Q: How can a nanobody cover a site where aromatic side chains lie among glutamates and glycine-containing loops, burying the rings without leaving polar groups unpaired? The target is a Streptomyces protein containing a resolvase/invertase-type recombinase catalytic domain.

Target: MGVERFKVIVYVCTAANADLSLSRQECIEHAEMYGWDVVATIVDNTGLSAPQGRTGLSEAVERIKANEAGAILTAYRSMISPRQDEYDQIVAEVEEVGGFLAVRDRER

Starting nanobody: EVQLVESGGGLVQAGGSLRLSCVASGIISDENLMAWYRQPPGNERDWVATIYSRSTHYADSVKGRFTVSRDNAKNTLYLQMNSLEPEDTATYYCWDYSRGIWGQGTLVTVSS

Folding the sequences together gives this model.
């Protein structure tokens, strides 16, 4: 019997910025520290536009709904949304499909 | 500083049940991501169950036999373990992801 691990999807979003590679790697290292299995890494590089412009985030939510993972792991709150109302709505959407949002650094 | 203290471990025959408790010295809420892990003797620490708000997730090896729950009024995380097997023998740890802290563990031994 192999070691069992909680499954997560890493999601990162930014405009074209060198820090995206670093943020993705930091999420992977964070998951490894807690023994989480990263089953996919999804990137949106369309900026922090409205949710309809972020197909990667929509894909991550659909994978949670399909029970492929239990959580979406992201580097910063701002990668989900800089707007509190939109952030809260996305959190609620992820919870509605049976998962949750994990944020590595909630202060950015 | 918040601490986590597990209890309820012990010796039980195969097929039996145990309920583990993890009492936090600080407030636990629906916003705390918490988990149970276990470390079998001589082996790696292994994930058992995760709870966040009302969302629960289980390792395949315990699904249907173990139930994680939380009583926020008592600052306590529970693990109900039914239909125990010798392979469930391990030290069980409570983990608070939100605070980055572990408990010290409680030993469960399942005899055949």
């Amino acid at each position: 019997m192999g070691v069992e691990r909680f499954k997560v999807i890493v999601y990162v979003c930014t405009a074209a910025n060198a820090d995206l590679s670093l943020s993705r790697q930091e999420c992977i290292e964070h998951a490894e520290m807690y023994g989480w299995d990263v089953v996919a890494t999804i990137v949106d590089n369309t900026g922090l536009s409205a949710p309809q412009g972020r197909t990667g985030l929509s894909e991550a939510v659909e994978r949670i709904k399909a029970n492929e993972a239990g959580a979406i792991l992201t580097a910063y709150r701002s990668m989900i949304s800089p707007r509190q109302d939109e952030y809260d709505q996305i959190v609620a959407e992820v919870e509605e499909v049976g998962g949750f949002l994990a944020v590595r650094d909630r202060e950015r | 500083e918040v601490q986590l203290v597990e209890s309820g471990g012990g010796l039980v025959q195969a097929g039996g049940s145990l309920r583990l408790s993890c009492v936090a010295s600080g407030i636990i809420s629906d916003e705390n991501l918490m988990a149970w892990y276990r470390q079998p003797p001589g082996n790696e620490r292994d994930w058992v169950a995760t709870i966040y708000s009302r969302s629960t997730h289980y390792a395949d090896s315990v699904k249907g036999r173990f139930t994680v729950s939380r009583d926020n009024a008592k600052n306590t995380l529970y693990l109900q373990m039914n239909s125990l097997e010798p392979e469930d023998t391990a030290t069980y740890y409570c983990w608070d992801y939100s605070r980055g802290i572990w408990g010290q563990g409680t030993l469960v031994t399942v005899s055949s």

A: It has to balance nonpolar packing with hydrogen bonding and charge. All structures and effects on binding here are computed, not measured. Residues are numbered sequentially along each chain, not by an antibody scheme, and every mutation is in the binder.

Q: What comes of tyrosine in place of Leu33 in CDR1 and arginine in place of Tyr97 in CDR3?

A: Predicted binding is much weaker, so the starting design remains the baseline, the best so far. Tyr33 still meets target Trp36 and Phe100. Arg97 keeps the hydrogen bond to target His30 and the packing against Tyr34 and Trp36. Some framework contacts with target Glu4 disappear, but the contacts hardly explain so large a loss.

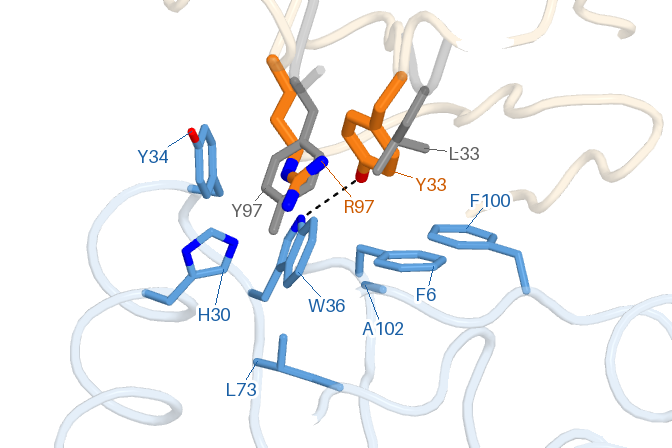
Arginine in place of Tyr97 and tyrosine in place of Leu33, old side chains gray and new orange, with target His30, Tyr34, Trp36 and Phe100 in blue. Throughout, dashed lines are the polar contacts of just the one model drawn; the text goes by what most predictions agree on, which may be fewer bonds.

Q: And in CDR2, asparagine in place of Ser55, phenylalanine in place of His57 and isoleucine in place of Ala59?

A: Computed binding goes up, and all three enter the baseline. The old serine and histidine hydrogen-bond to the backbone of target Gly98; Asn55 instead bonds to the backbones of target Glu95 and Gly99. Phe57 keeps a ring against target Phe6, Gly70 and Phe100, and Ile59 stays on target Glu4. Binder Arg54 also gains a salt bridge to target Glu96. No one mutation can take the credit.

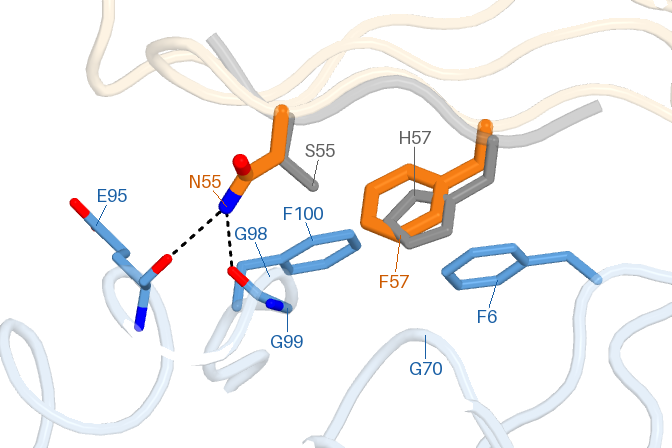
Phenylalanine in place of His57 and asparagine in place of Ser55, with target Phe6, Glu95 and Gly99.

Q: What about tyrosine in place of Leu33 with isoleucine in place of Phe57?

A: The calculation strongly disfavors the pair. Tyr33 adds contact with target Phe6, but Ile57 loses target Gly70 and Phe100, and binder Arg54 loses its salt bridge. A branched side chain may cover this patch less well than a ring.

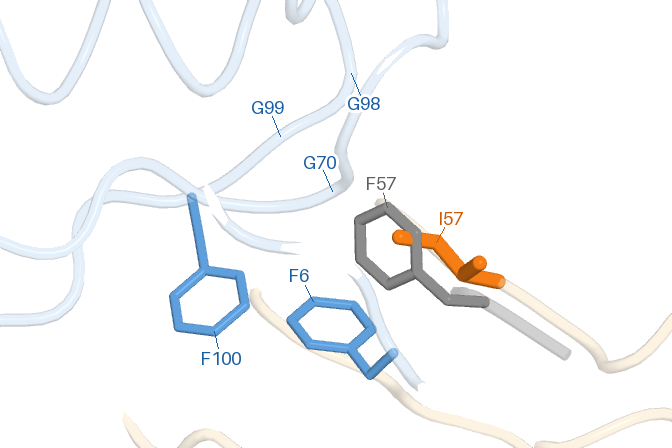
Isoleucine in place of Phe57, with target Phe6, Gly70 and Phe100.

Q: Isoleucine in place of Tyr52 in CDR2, valine in place of Ile59 and glutamate in place of Tyr97?

A: Computed binding drops sharply, and no reliable pose emerges. Tyr97 normally lies against target His30, Tyr34, Trp36 and Ala102, a largely aromatic surface that probably suits a carboxylate poorly.

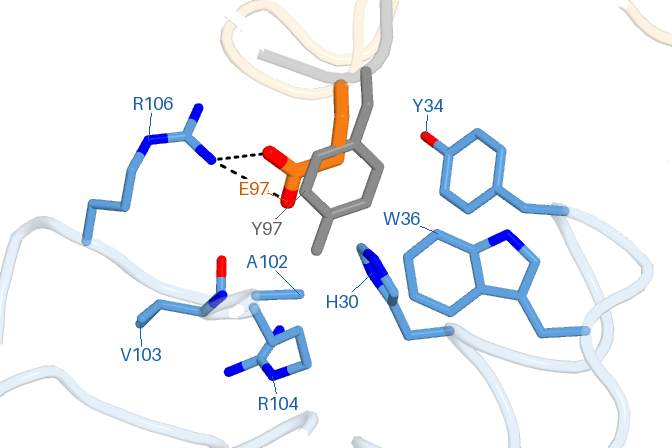
Glutamate in place of Tyr97, with target His30, Tyr34 and Trp36.

Q: How about lysine in place of Arg54 and alanine in place of Ile59?

A: Predicted binding is about the same, and the baseline stands. Lysine preserves the salt bridge to target Glu96, and alanine still touches target Glu4, suggesting that binder position 59 needs little bulk.

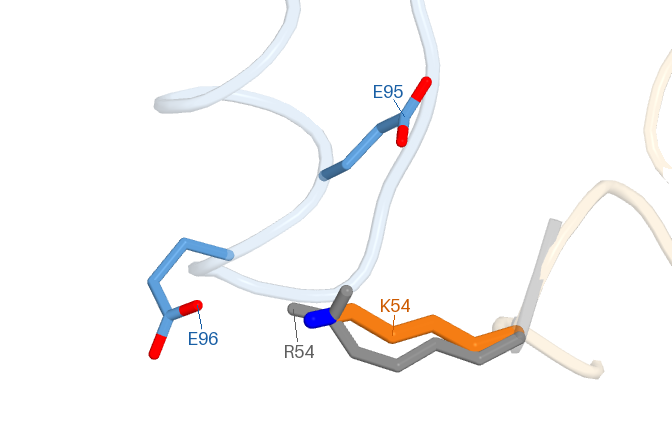
Lysine in place of Arg54, with target Glu95 and Glu96.

Q: Arginine in place of Tyr52, glycine in place of Asn55 and lysine in place of Tyr58, all in CDR2?

A: This trial is computed to be very unfavorable, with no dependable placement of the binder. It removes the ring resting on target Glu95 and Phe100 and the amide bonding to the target backbone; either could matter. Binder Tyr58 only grazes target Glu4 to begin with.

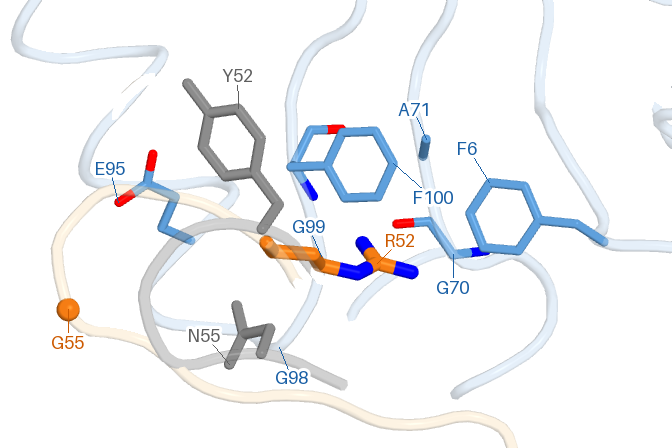
Arginine in place of Tyr52 and glycine in place of Asn55, laid onto the earlier pose, with target Glu95, Gly99 and Phe100.

Q: What of lysine in place of Tyr52, lysine in place of Arg54 and histidine in place of Phe57?

A: Computed binding holds about level, so none is kept. Lys52 still lies on target Phe100 and now pairs with Glu95, while Lys54 maintains the bridge to target Glu96. His57 trades packing on target Phe100 for a hydrogen bond to the Gly98 backbone. Gains and losses may cancel.

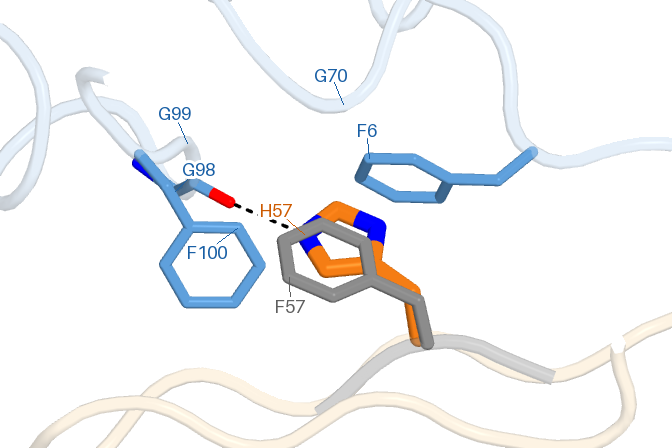
Histidine in place of Phe57, with target Phe6, Gly70 and Gly98.

Q: Methionine in place of Glu31 in CDR1, with valine in place of Tyr52?

A: Predicted binding is stronger, and both carry forward. Val52 keeps target Phe100 and exchanges Glu95 for Gly99. Binder Thr50 now reaches target Phe6, and binder Tyr97 reaches target Phe100, though Asn55 loses hydrogen bonds. Neither residue at position 31 makes a lasting contact. A smaller residue at 52 may let its neighbors settle, or shedding a negative charge may help near the target's glutamates.

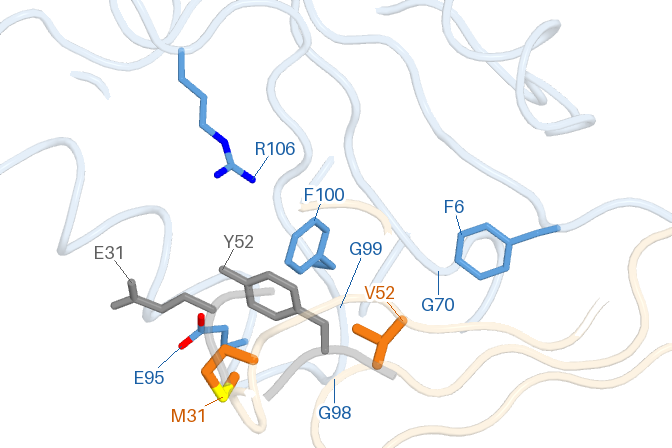
Valine in place of Tyr52 and methionine in place of Glu31, with target Glu95, Gly99 and Phe100.

Q: And valine in place of Thr50 in CDR2, with tryptophan in place of Tyr97?

A: The pair is heavily disfavored by the calculation. Val50 lets go of target Phe6. Trp97 reaches target Leu73 but gives up Phe100 and the hydrogen bond to His30.

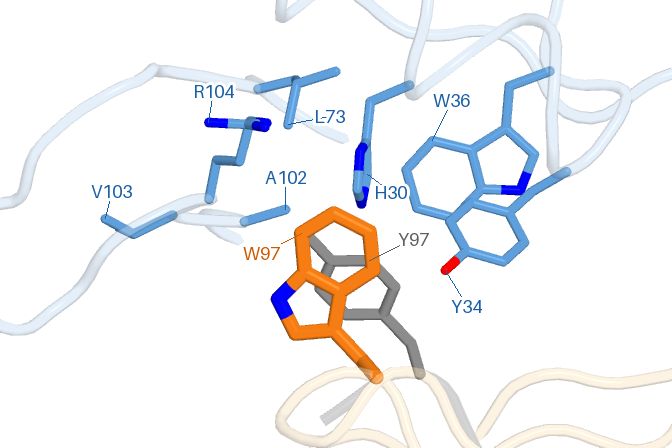
Tryptophan in place of Tyr97, with target His30, Trp36 and Leu73.

Q: What if tryptophan in place of Tyr97 comes with threonine in place of Ile59?

A: Predicted binding is again far weaker. Thr59 swaps packing on target Glu4 for a bond to its backbone, while Trp97 keeps target Phe100 but loses His30 altogether. The shared tryptophan is the likely cause, perhaps because it cannot stand in for tyrosine's hydroxyl.

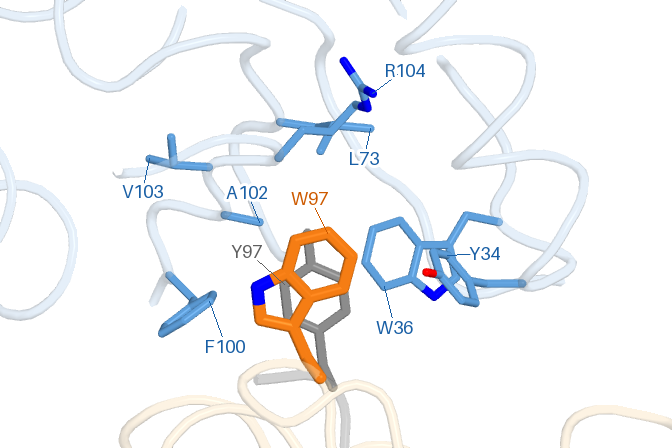
Tryptophan in place of Tyr97, with target Tyr34, Leu73 and Phe100.

Q: Isoleucine in place of Leu33, valine in place of Ile59 and phenylalanine in place of Tyr97?

A: Computed binding falls steeply, leaving the pose too uncertain to read. Phenylalanine has no hydroxyl to offer target His30, and isoleucine's branching may fit target Phe100 poorly, but neither effect is isolated.

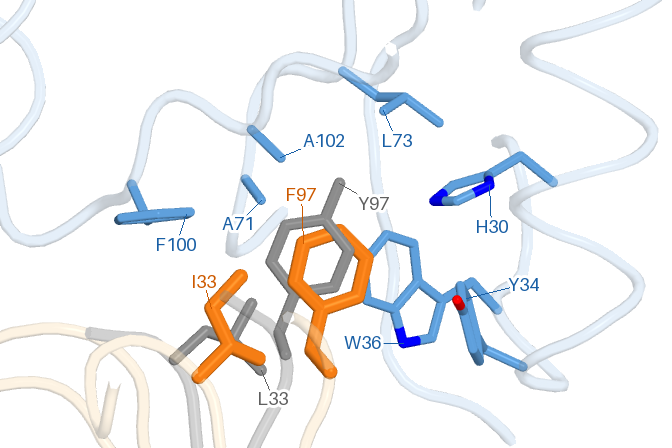
Phenylalanine in place of Tyr97 and isoleucine in place of Leu33, with target His30, Trp36 and Phe100.

Q: How about proline in place of Val52 and, in CDR3, glutamine in place of Ser98 and aspartate in place of Gly100?

A: The calculation favors this set, which becomes the baseline. Pro52 leaves target Phe100 to sit against Phe6, Gly70 and Gly99, while binder Ser53 and Asn55 gain hydrogen bonds to the target backbone from Val97 to Gly99. Proline may hold CDR2 in a suitable shape. The others could contribute too: Gln98 rests on target Phe100, which serine only brushes, and Asp100 adds contact with target Tyr34.

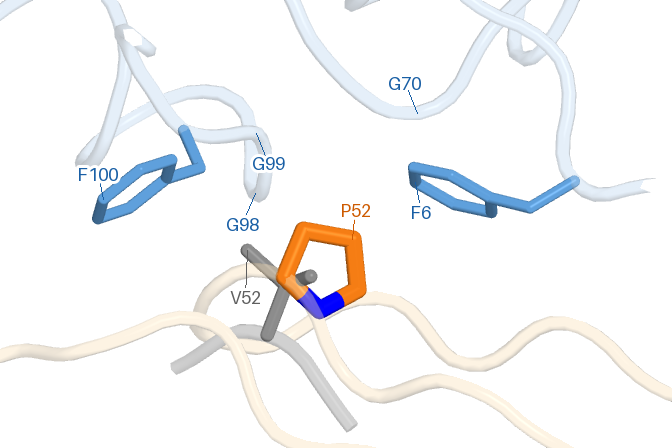
Proline in place of Val52, with target Phe6, Gly70 and Gly99.

Q: Tyrosine in place of Asn55 and serine in place of Phe57?

A: Together they make predicted binding much weaker. Tyr55 forfeits the bonds to the backbone of target Val97 and Gly98. Ser57 scarcely reaches target Phe6, whereas phenylalanine spans target Phe6, Asn67, Ala69 and Gly70.

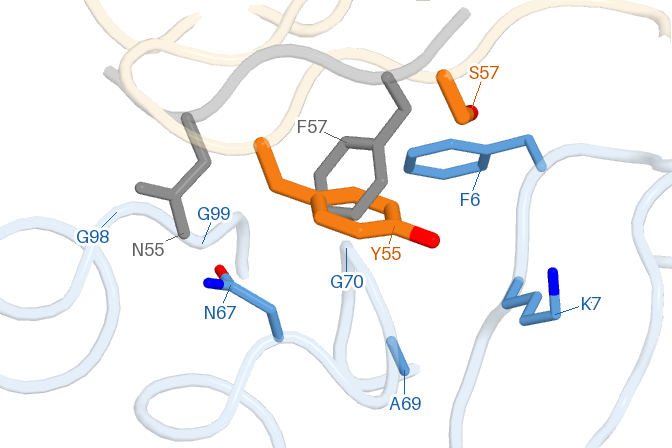
Tyrosine in place of Asn55 and serine in place of Phe57, with target Phe6, Gly70 and Gly98.

Q: What about leucine in place of Asn32 in CDR1 and arginine in place of Pro52?

A: That is computed to be highly unfavorable. Leu32 loses a marginal touch on target Phe100. Arg52 forms a salt bridge with target Glu95, but the binder shifts, and its positions 33, 50 and 52 all leave target Phe6. The new charge pair apparently cannot repay the lost packing.

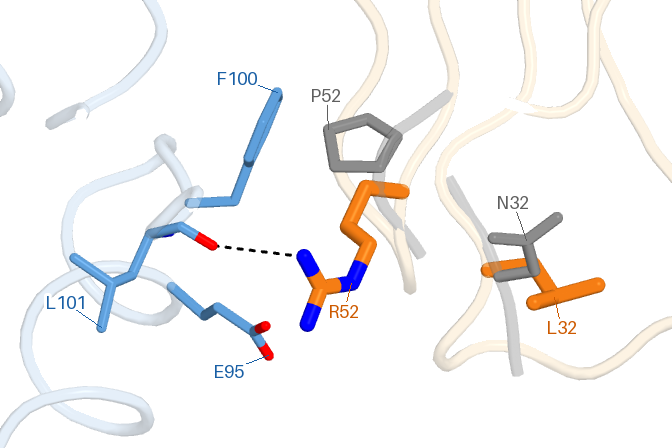
Arginine in place of Pro52 and leucine in place of Asn32, the old binder laid onto the new pose, with target Glu95, Phe100 and Leu101.

Q: Tryptophan in place of Asp30 in CDR1, isoleucine in place of Phe57 and proline in place of Gln98?

A: Computed binding goes down. Position 30 has no stable contact either way. Ile57 retains only target Phe6, and Pro98 loses target Phe100, so thinner packing is a plausible cause.

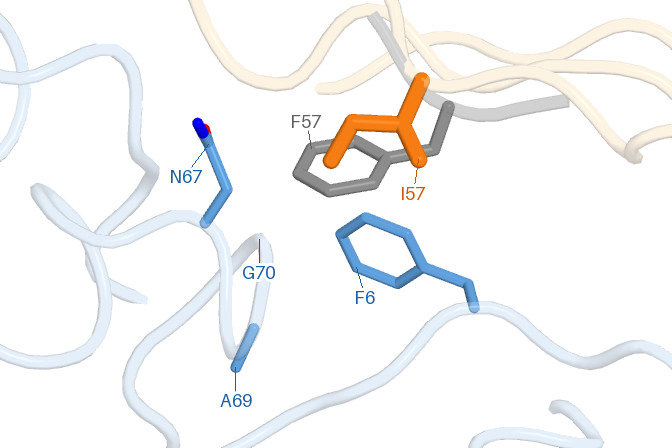
Isoleucine in place of Phe57, with target Phe6, Asn67, Ala69 and Gly70.

Q: And valine in place of Thr50, serine in place of Asn55 and phenylalanine in place of Tyr97?

A: Predicted binding is weaker. In a shifted pose, Val50 adds target Phe100, and Phe97 reaches target Leu73, Val103 and Arg104. However, Phe97 loses target His30 and Ser55 disengages from the target backbone, suggesting that the added packing does not replace those hydrogen bonds.

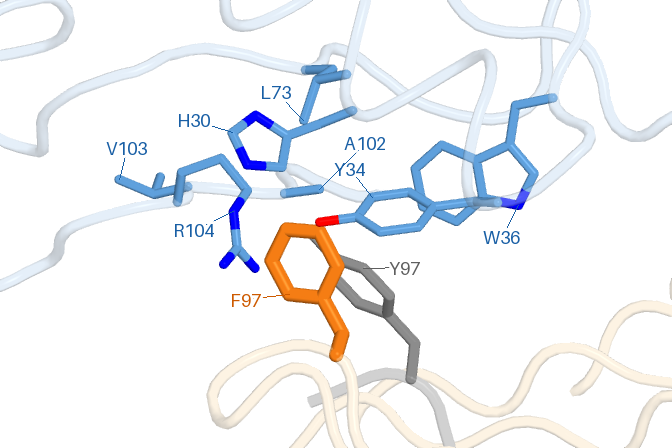
Phenylalanine in place of Tyr97, with target His30, Leu73 and Arg104.

Q: Tyrosine in place of Asn32 with arginine in place of Asn55?

A: The calculation disfavors this by a wide margin. Tyr32 packs more fully on target Phe100, but Arg55 bonds to target Asn67 and the Ile64 backbone instead of Val97 and Gly98. Binder Leu33 and Pro52 lose target Phe6, possibly because the long arginine unsettles the fit.

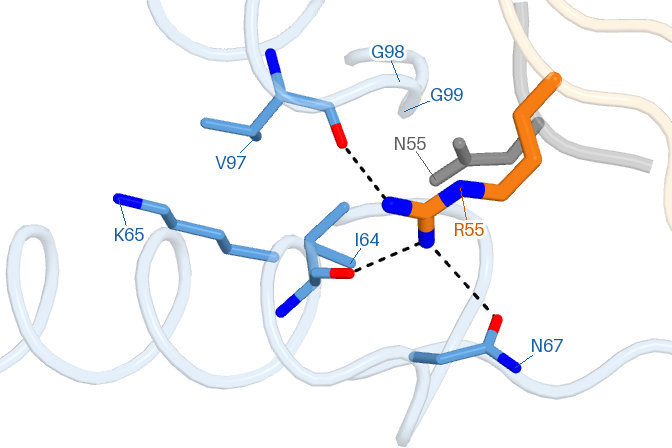
Arginine in place of Asn55, with target Ile64, Asn67 and Gly98.

Q: What of phenylalanine in place of Leu33, leucine in place of Phe57 and threonine in place of Tyr97?

A: Computed binding is far lower, and no trustworthy pose remains. All three original residues lie against the target's aromatic side chains, so reshaping them together probably spoils the match.

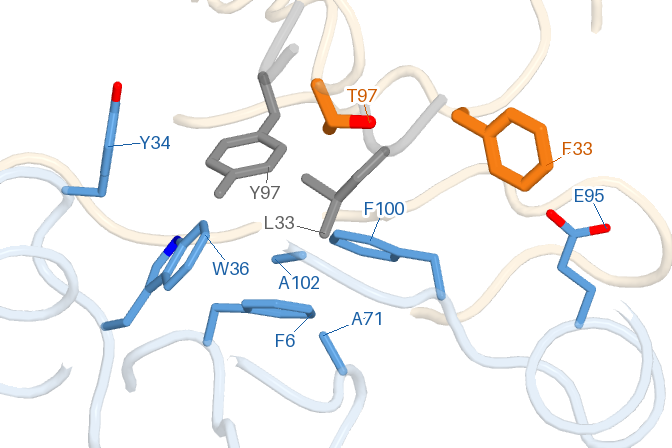
Threonine in place of Tyr97 and phenylalanine in place of Leu33, with target Phe6, Tyr34, Trp36 and Phe100.

Q: Which design is best overall?

A: The one carrying Met31, Pro52, Asn55, Phe57, Ile59, Gln98 and Asp100. Its predicted binding is far stronger than the starting design's, and its interface is modelled with confidence.

Final nanobody: EVQLVESGGGLVQAGGSLRLSCVASGIISDMNLMAWYRQPPGNERDWVATIPSRNTFYIDSVKGRFTVSRDNAKNTLYLQMNSLEPEDTATYYCWDYQRDIWGQGTLVTVSS

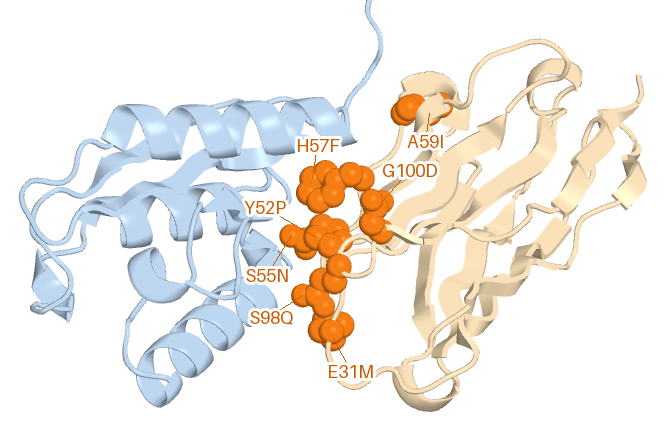
The whole final complex, target pale blue and binder pale orange, with side chains that differ from the start as orange spheres.

Q: So what does this target want from a binder?

A: The predictions favor close packing on its aromatic residues, bordered by well-placed hydrogen bonds. Because the mutations come in groups, each preference is an inference. Binder Tyr97 supplies both a ring for target Tyr34 and Trp36 and a hydroxyl for target His30. Binder Leu33 covers target Phe6, Trp36 and Phe100, and a ring at binder position 57, phenylalanine or perhaps histidine, suits target Phe6 and Gly70. Binder Trp47 and Trp95 add packing but are untested.

In CDR2, the predictions favor a compact proline or valine at 52, with Ser53 and Asn55 bonding to the target backbone around Gly98. Position 54 appears to accept arginine or lysine beside target Glu96, and position 59 alanine or isoleucine. The calculation disfavors designs that replace Tyr97, Leu33 or Asn55, remove the ring at 57, or put arginine at 52.